The target is an ABM domain-containing protein from Gammaproteobacteria, possibly one domain of a longer chain. Its site combines helices, strands and loops, with hydrophobic side chains lying among charged ones.

Target sequence: MIIVHGTFPIRSEVRDDAISLMREMVMASRSEHGCVSYEFYVGLTDPNTLLLFQEWESVEALQGHYETDHMEDFLKALPEVLDGEISTRRYEVCSSQDDELDEEDDLMAPPSTPERKDRIIH

Starting binder, a nanobody: QVQLQESGGGLEQPGGSLRLSCATSGVSLRILAEGWYRQAPGKQRELVATFFSDGTTLYADFVEGRFTISRDNAKNTVYLQMNGLRPEDTAVYYCHAIVLDLEEPALLAYWGQGTQVTVSS

Predicted complex (target, then binder):
């Protein structure tokens, strides 16, 4: 699983347009094959810096995301709303199943077995 | 990592011309968009022009056909040809790039340090 987050500083004068752009990107991206989650969040101490948080099943799914028509539409609109550098980090989450092959024969991967390495979240 | 190096700013008279240059370096990056923003004293930064990787361009309305953005792929350099300069064009001009990291796919954006353009009245 691939986790990507990045910060998007936006111009305050076009904040409503930027939010509309981001909302459409969220809706289109969530429909993609291999998209686990995709959302923009508003910063509490800087409401003009948006955090994009995204989770993808594979690197191939993420590569496909950058080739979609809605990505091209997003990139064409982005210069009019962007007000600084986009800072992005990518994490590859290793499954605990590979490390747990020695565990019990009831090795099911229940949804409640969140193997999160500190590379992400909170 | 990407570095943007700007040049070509300076002092000019109204109706004059300047050509801004921005050289981009970065070995494993796909450049998706490159362009120019400007910031005048007391104002927020605003888009001037963008050159997209498919060869299409975007200009702000205030450009009014006076500026032309172009790219020399051999030099990895984008140019802003600024003609018909007005005192209102006085600002710091920032080169900007939106890129895709090919090795670790991620969208990134970088800014130059800026070059001063001054149009005397």
């Amino acid at each position: 699983m691939i986790i990507v987050h990045g910060t998007f500083p936006i111009r305050s004068e076009v904040r409503d347009d930027a939010i509309s752009l981001m909302r459409e990107m969220v809706m289109a991206s969530r429909s993609e094959h291999g998209c686990v989650s995709y959302e923009f969040y508003v910063g509490l101490t800087d409401p003009n810096t948006l955090l994009l948080f995204q989770e993808w099943e594979s690197v191939e799914a993420l590569q496909g995301h950058y080739e979609t028509d809605h990505m091209e539409d997003f990139l064409k609109a982005l210069p009019e709303v962007l007000d600084g550098e986009i800072s992005t980090r990518r994490y590859e989450v290793c499954s605990s199943q590979d490390d747990e092959l020695d565990e019990e024969d009831d090795l099911m991967a229940p949804p409640s077995t969140p193997e999160r390495k500190d590379r992400i979240i909170h | 990592q990407v570095q943007l190096q700007e040049s070509g700013g300076g002092l000019e008279q109204p109706g004059g011309s300047l050509r801004l240059s921005c050289a981009t370096s970065g070995v494993s990056l796909r450049i998706l968009a490159e362009g120019w923003y400007r910031q005048a004293p007391g104002k927020q930064r605003e888009l001037v022009a963008t050159f997209f990787s498919d060869g299409t361009t975007l200009y702000a309305d205030f450009v009014e056909g006076r500026f032309t953005i172009s790219r020399d792929n051999a030099k990895n350099t984008v140019y802003l040809q600024m003609n018909g300069l007005r005192p209102e064009d006085t600002a710091v001009y920032y080169c900007h790039a939106i890129v895709l990291d090919l090795e670790e796919p991620a969208l990134l954006a970088y800014w130059g340090q800026g070059t001063q353009v001054t149009v005397s009245s």

Residues are numbered sequentially along each chain, not by an antibody scheme. All structures and outcomes here are computed, and none has been tested by experiment. Each variant is built on and compared with the incumbent, the best design so far. Mutations are always in the binder.

## Variant 1: positions 98 and 110

What happens with threonine in place of Ile98 and histidine in place of Tyr110, both in CDR3?

Result: The variant is a far poorer predicted binder, with no reliable pose. Ile98 rests on the target's Leu78 and Pro79, while Tyr110 only grazes target Glu85. A smaller, polar threonine may cover that hydrophobic patch badly, though the two effects cannot be separated.

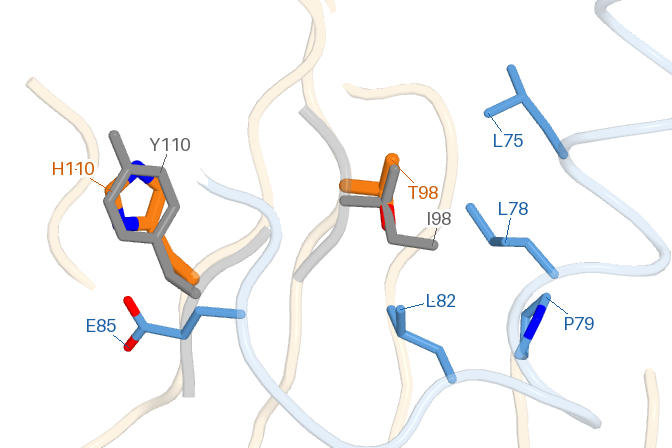
Threonine replaces Ile98 and histidine replaces Tyr110 near target Leu78, Pro79 and Glu85, with old side chains gray, new ones orange and target residues blue. In every panel, a dashed line is a polar contact in that particular model; the text goes by what most predictions agree on, which may be fewer bonds.

## Variant 2: positions 54 and 110

How does the design fare with serine in place of Asp54 in CDR2 and isoleucine in place of Tyr110?

Result: The modelled interaction gets weaker. Asp54 forms a salt bridge with target Lys76 but sits near the like-charged Glu72. Serine trades both for a hydrogen bond to Glu72, and Ile110 still just brushes target Glu85. The pose shifts, and binder Leu47, Thr50 and Phe52 all leave target Pro79, a loss that new polar contacts elsewhere apparently cannot repay.

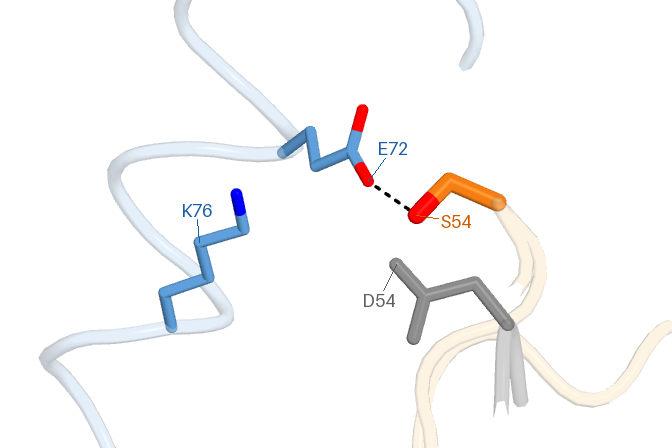
Serine replaces Asp54 near target Glu72 and Lys76.

## Variant 3: positions 52 and 56

What follows from threonine in place of Phe52 and tryptophan in place of Thr56, both in CDR2?

Result: The pair is predicted to destabilize the complex severely, leaving no dependable pose. In the incumbent, Phe52 lies against target Lys76 and Pro79, and Thr56 hydrogen-bonds to that lysine. Losing the ring or replacing the small hydroxyl side chain with a bulky one could each be responsible.

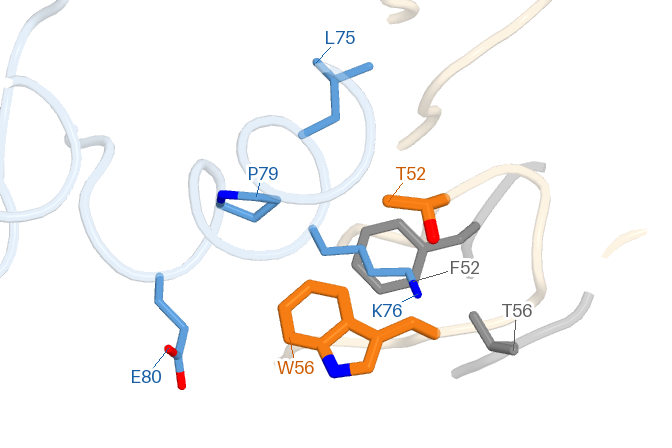
Threonine replaces Phe52 and tryptophan replaces Thr56 near target Lys76, Pro79 and Glu80.

## Variant 4: positions 52 and 109

What is the effect of tyrosine in place of Phe52 and proline in place of Ala109 in CDR3?

Result: Affinity is expected to fall sharply, and the model finds no convincing pose. Ala109 touches target Glu85 and Ile86, making a backbone-to-backbone hydrogen bond with the latter. Proline lacks an amide hydrogen and could disrupt this strand pairing, so tyrosine's extra hydroxyl need not be the cause.

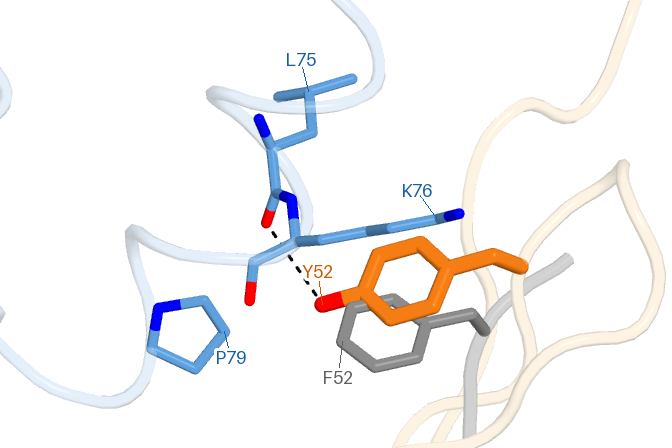
Tyrosine replaces Phe52 near target Leu75, Lys76 and Pro79.

## Variant 5: positions 56 and 58

How does CDR2 respond to asparagine in place of Thr56 and phenylalanine in place of Leu58?

Result: The modelled interaction becomes much weaker, and the pose is uncertain. The original residues hydrogen-bond to target Lys76 and lean on target Glu80, respectively. Asparagine has a different bonding geometry, and phenylalanine brings nonpolar bulk to a carboxylate. Either might fit badly.

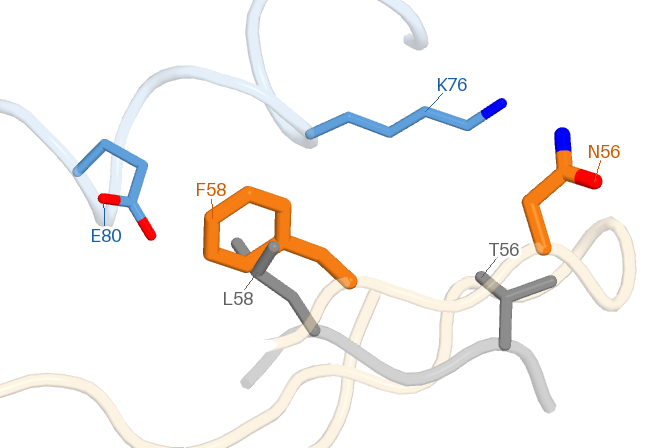
Asparagine replaces Thr56 and phenylalanine replaces Leu58 near target Lys76 and Glu80.

## Variant 6: positions 100 and 107

What do isoleucine in place of Leu100 and aspartate in place of Leu107 do in CDR3?

Result: They give a much poorer predicted binder that lacks a trustworthy pose. Leu100 contacts target Tyr66. Leu107 meets target Phe8, and its backbone hydrogen-bonds to target Tyr66 and Thr88. Burying a charge beside aromatic rings is a plausible cost, although isoleucine's different branching may contribute.

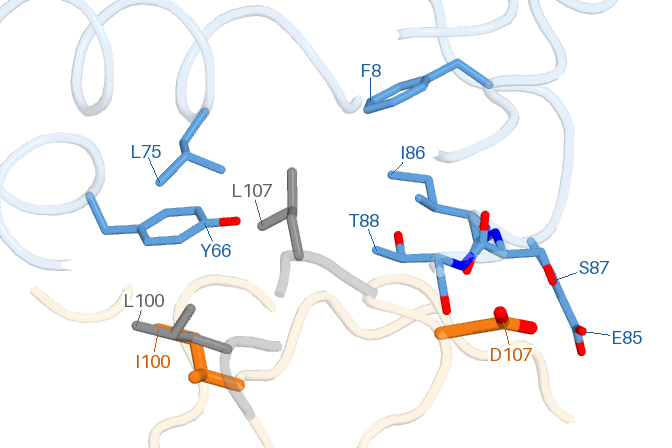
Aspartate replaces Leu107 and isoleucine replaces Leu100 near target Phe8, Tyr66 and Thr88, with the variant laid onto the earlier design's pose.

## Variant 7: positions 52 and 107

What comes of proline in place of Phe52 and tyrosine in place of Leu107?

Result: A large drop in affinity is expected, and no clear pose emerges. Proline removes the aromatic cover from target Lys76 and Pro79 and constrains the CDR2 backbone. Tyrosine may also be too long for leucine's space beside target Phe8.

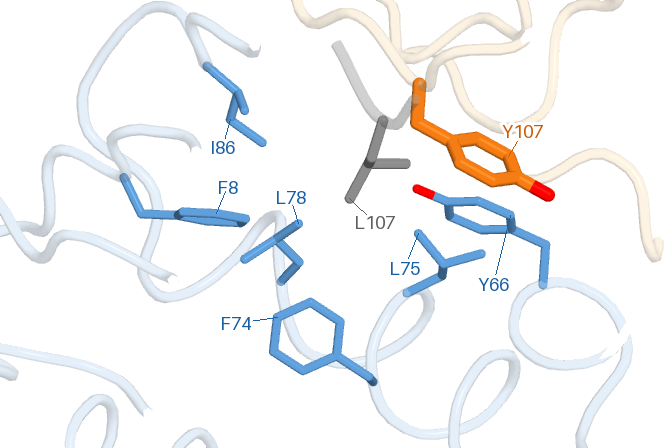
Tyrosine replaces Leu107 near target Phe8, Tyr66 and Leu75, with the variant laid onto the earlier design's pose.

## Variant 8: positions 52 and 107

And with alanine in place of Phe52 and phenylalanine in place of Leu107?

Result: The complex is predicted to be strongly destabilized, with its pose unresolved. Phenylalanine keeps position 107 hydrophobic, but alanine leaves only a methyl group to face target Lys76 and Pro79. That loss could suffice, so the ring at 107 cannot be judged independently.

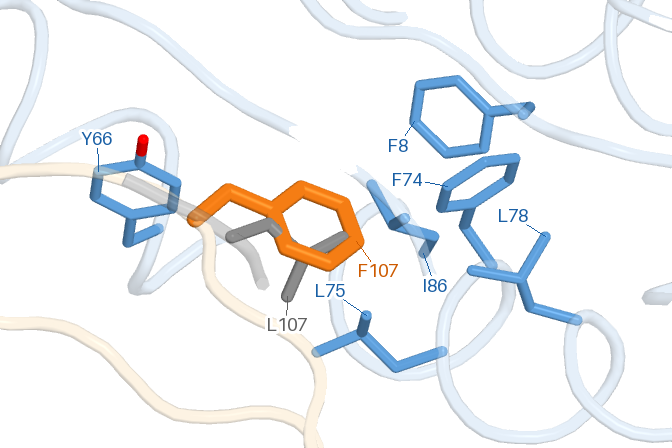
Phenylalanine replaces Leu107 near target Phe8, Tyr66 and Leu75.

## Variant 9: position 58

What does isoleucine in place of Leu58 do alone?

Result: It makes a poorer predicted binder. Leucine sits against target Glu80, whereas isoleucine loses that contact and merely skims target Lys76. Since the two are isomers, shape is the likely explanation: branching nearer the backbone seems to spoil the reach toward Glu80.

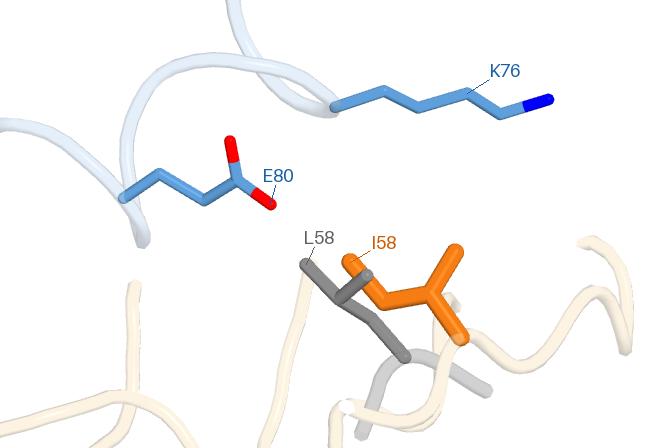
Isoleucine replaces Leu58 near target Lys76 and Glu80.

## Variant 10: positions 58 and 100

What if isoleucine in place of Leu58 comes with tyrosine in place of Leu100?

Result: The modelled interaction weakens greatly, and no pose can be trusted. Isoleucine alone is less damaging, so tyrosine appears to add a penalty in this setting. Its rigid ring may not fit where leucine meets target Tyr66.

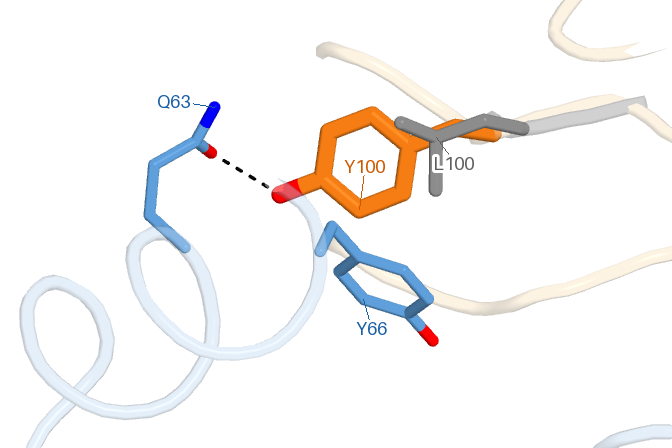
Tyrosine replaces Leu100 near target Gln63 and Tyr66.

## Variant 11: position 32

What happens with glutamine in place of Leu32 in CDR1?

Result: The mutation is expected to enhance affinity. Both side chains contact target Leu75, so that contact does not explain the gain. In CDR3, Leu100 now reaches target Leu75, Pro105 meets target Arg90, and the Leu102 backbone hydrogen-bonds to target Gln63. Glutamine may help indirectly by letting that loop settle. This variant becomes the incumbent.

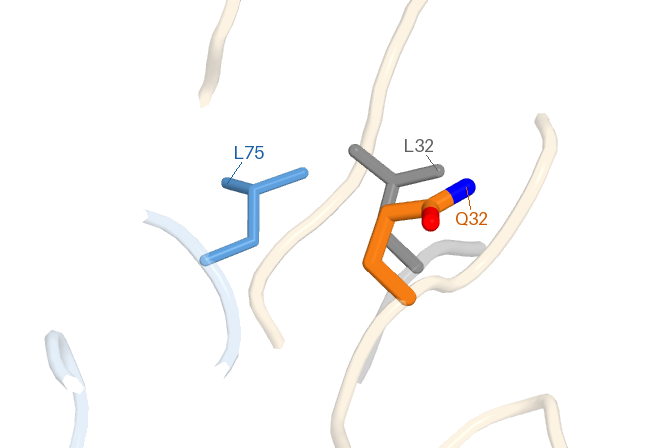
Glutamine replaces Leu32 beside target Leu75.

## Variant 12: positions 58 and 100

How do tryptophan in place of Leu58 and methionine in place of Leu100 compare?

Result: They are predicted to destabilize the complex markedly. Tryptophan still contacts target Glu80, while methionine keeps target Tyr66 but loses Leu75. Binder Gln44 gives up its hydrogen bond to target Ser12. At target Arg90, binder Pro105 departs and Glu104 gains a salt bridge and a backbone hydrogen bond. These modest exchanges do not fully explain so large a decline.

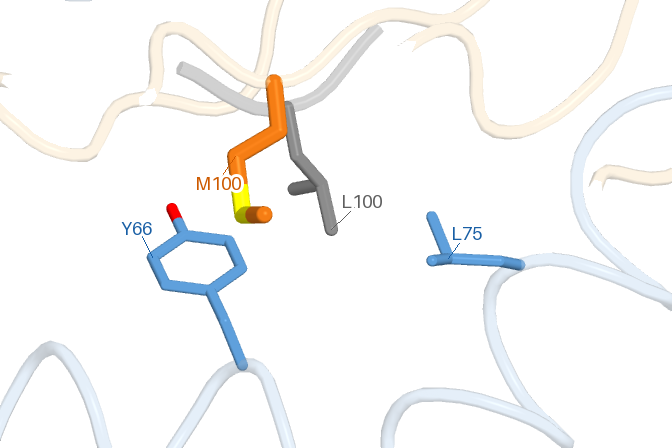
Methionine replaces Leu100 near target Tyr66 and Leu75.

## Variant 13: positions 30 and 58

What is the effect of glutamate in place of Arg30 in CDR1 and histidine in place of Leu58?

Result: The modelled interaction gets stronger. Histidine keeps leucine's contact with target Glu80 and adds a hydrogen bond, as suits a polar ring beside a carboxylate. Binder Tyr37 also gains packing against target Pro79. Neither residue at position 30 touches the target consistently, making histidine the likelier contributor, though the charge reversal could matter. Both mutations are carried forward.

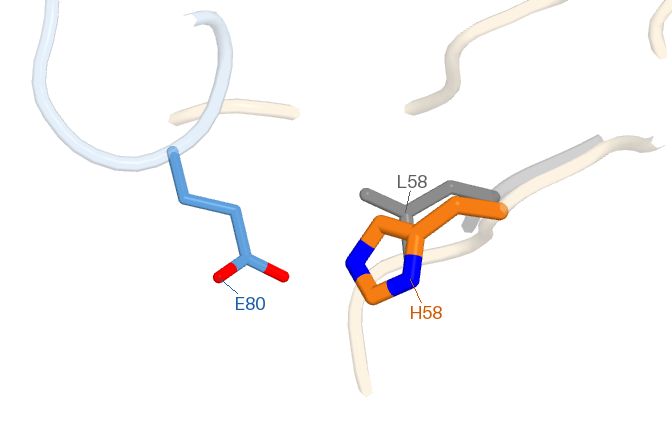
Histidine replaces Leu58 beside target Glu80.

## Variant 14: positions 52 and 105

What follows from asparagine in place of Phe52 and glutamate in place of Pro105 in CDR3?

Result: This is a far poorer predicted binder, without a credible pose. Pro105 nestles among target Val59, Leu62, Gln63, Tyr66 and Arg90. Glutamate would loosen the loop and bring charge to a partly hydrophobic surface, while asparagine removes the ring over target Pro79. Either could account for the loss.

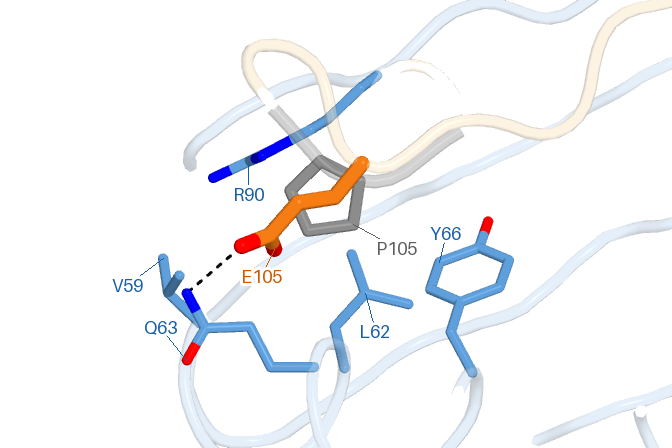
Glutamate replaces Pro105 near target Val59, Leu62, Gln63, Tyr66 and Arg90.

## Variant 15: positions 102 and 108

How does CDR3 respond to threonine in place of Leu102 and glycine in place of Leu108?

Result: The pair is expected to reduce affinity. Position 102 loses its backbone hydrogen bond to target Gln63. Leu108 lightly touches target Ile86 and Thr88, and glycine retains only the faint Ile86 contact. Binder Pro105 also leaves target Val59 and Arg90, suggesting a less well seated loop, perhaps through glycine's flexibility.

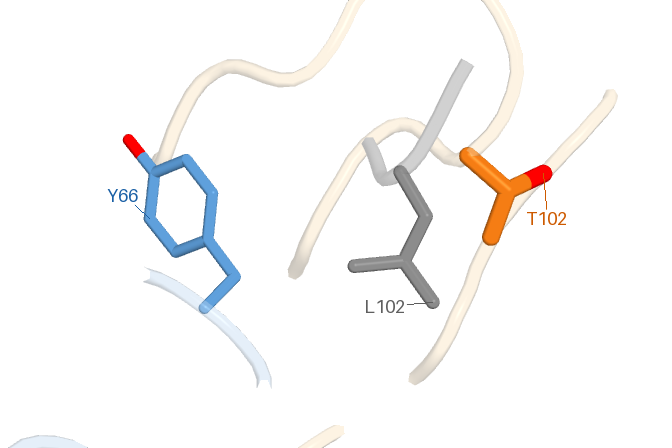
Threonine replaces Leu102 near target Tyr66.

## Variant 16: positions 106 and 108

What do leucine in place of Ala106 and phenylalanine in place of Leu108 do in CDR3?

Result: Together they are predicted to stabilize the complex. Alanine contacts only target Thr88, whereas leucine also reaches Val4, Arg89 and Arg90. Phenylalanine turns a glancing touch on Thr88 into firm packing. Binder Glu104 gains a salt bridge and a backbone hydrogen bond with target Arg90, although Leu102 and Pro105 lose some contacts. Fuller coverage of the target's strands probably explains the gain, and both mutations join the incumbent.

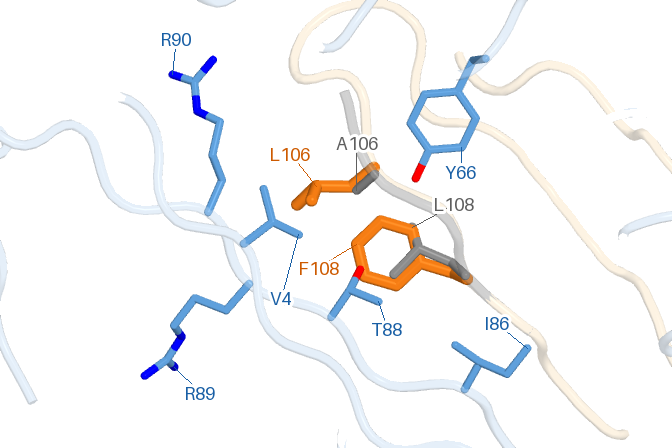
Leucine replaces Ala106 and phenylalanine replaces Leu108 near target Val4, Thr88, Arg89 and Arg90.

## Variant 17: position 52

What does asparagine in place of Phe52 do alone?

Result: The modelled interaction gets far weaker. Asparagine still touches target Lys76 but no longer covers Pro79. With no second mutation involved, this suggests that the aromatic ring's packing against proline is a major support of the interface.

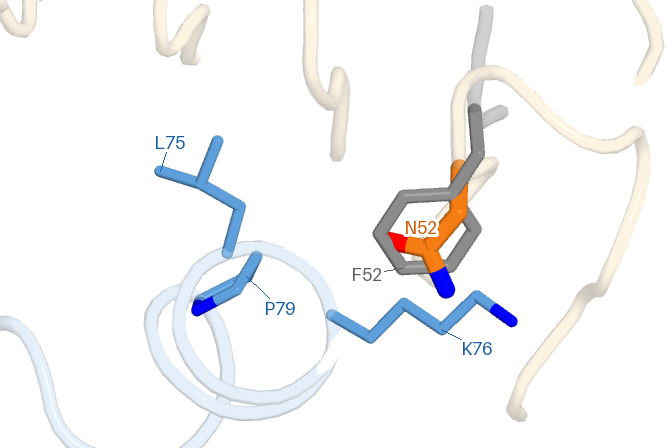
Asparagine replaces Phe52 near target Leu75, Lys76 and Pro79.

## What the target wants

The best design overall is variant 16, a far better predicted binder than the start, with a confidently modelled interface. It carries Glu30, Gln32, His58, Leu106 and Phe108.

Final sequence: QVQLQESGGGLEQPGGSLRLSCATSGVSLEIQAEGWYRQAPGKQRELVATFFSDGTTHYADFVEGRFTISRDNAKNTVYLQMNGLRPEDTAVYYCHAIVLDLEEPLLFAYWGQGTQVTVSS

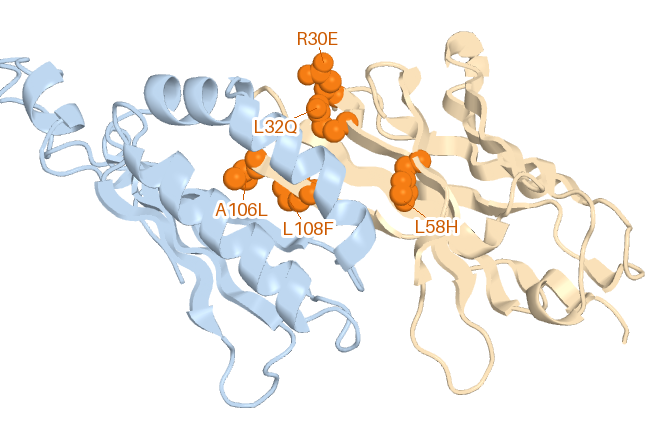
The final complex shows the target in pale blue, the binder in pale orange and the side chains that differ from the start as orange spheres.

The predictions favor close, largely hydrophobic cover of target Pro79, supplied by binder Phe52 and Ile98 with Leu47 and Thr50. Around it they favor matched polar partners: binder Asp54 for target Lys76 and His58 for target Glu80. Binder Gln32 is preferred to leucine beside target Leu75, and framework Arg45 and Trp111 hold the target loop around Asp83.

In CDR3, they favor Leu100, Pro105 and Leu107 against target Tyr66, the larger Leu106 and Phe108 together over the strand around target Thr88, and a backbone at position 109 free to pair with target Ile86.

The clearest mutations to avoid are asparagine at binder position 52 and isoleucine at 58, each tested alone. Paired mutations also caution against other replacements for Phe52, large aromatics at 58, 100 or 107, charge at 105 or 107, glycine at 108 and proline at 109, though their individual costs remain uncertain.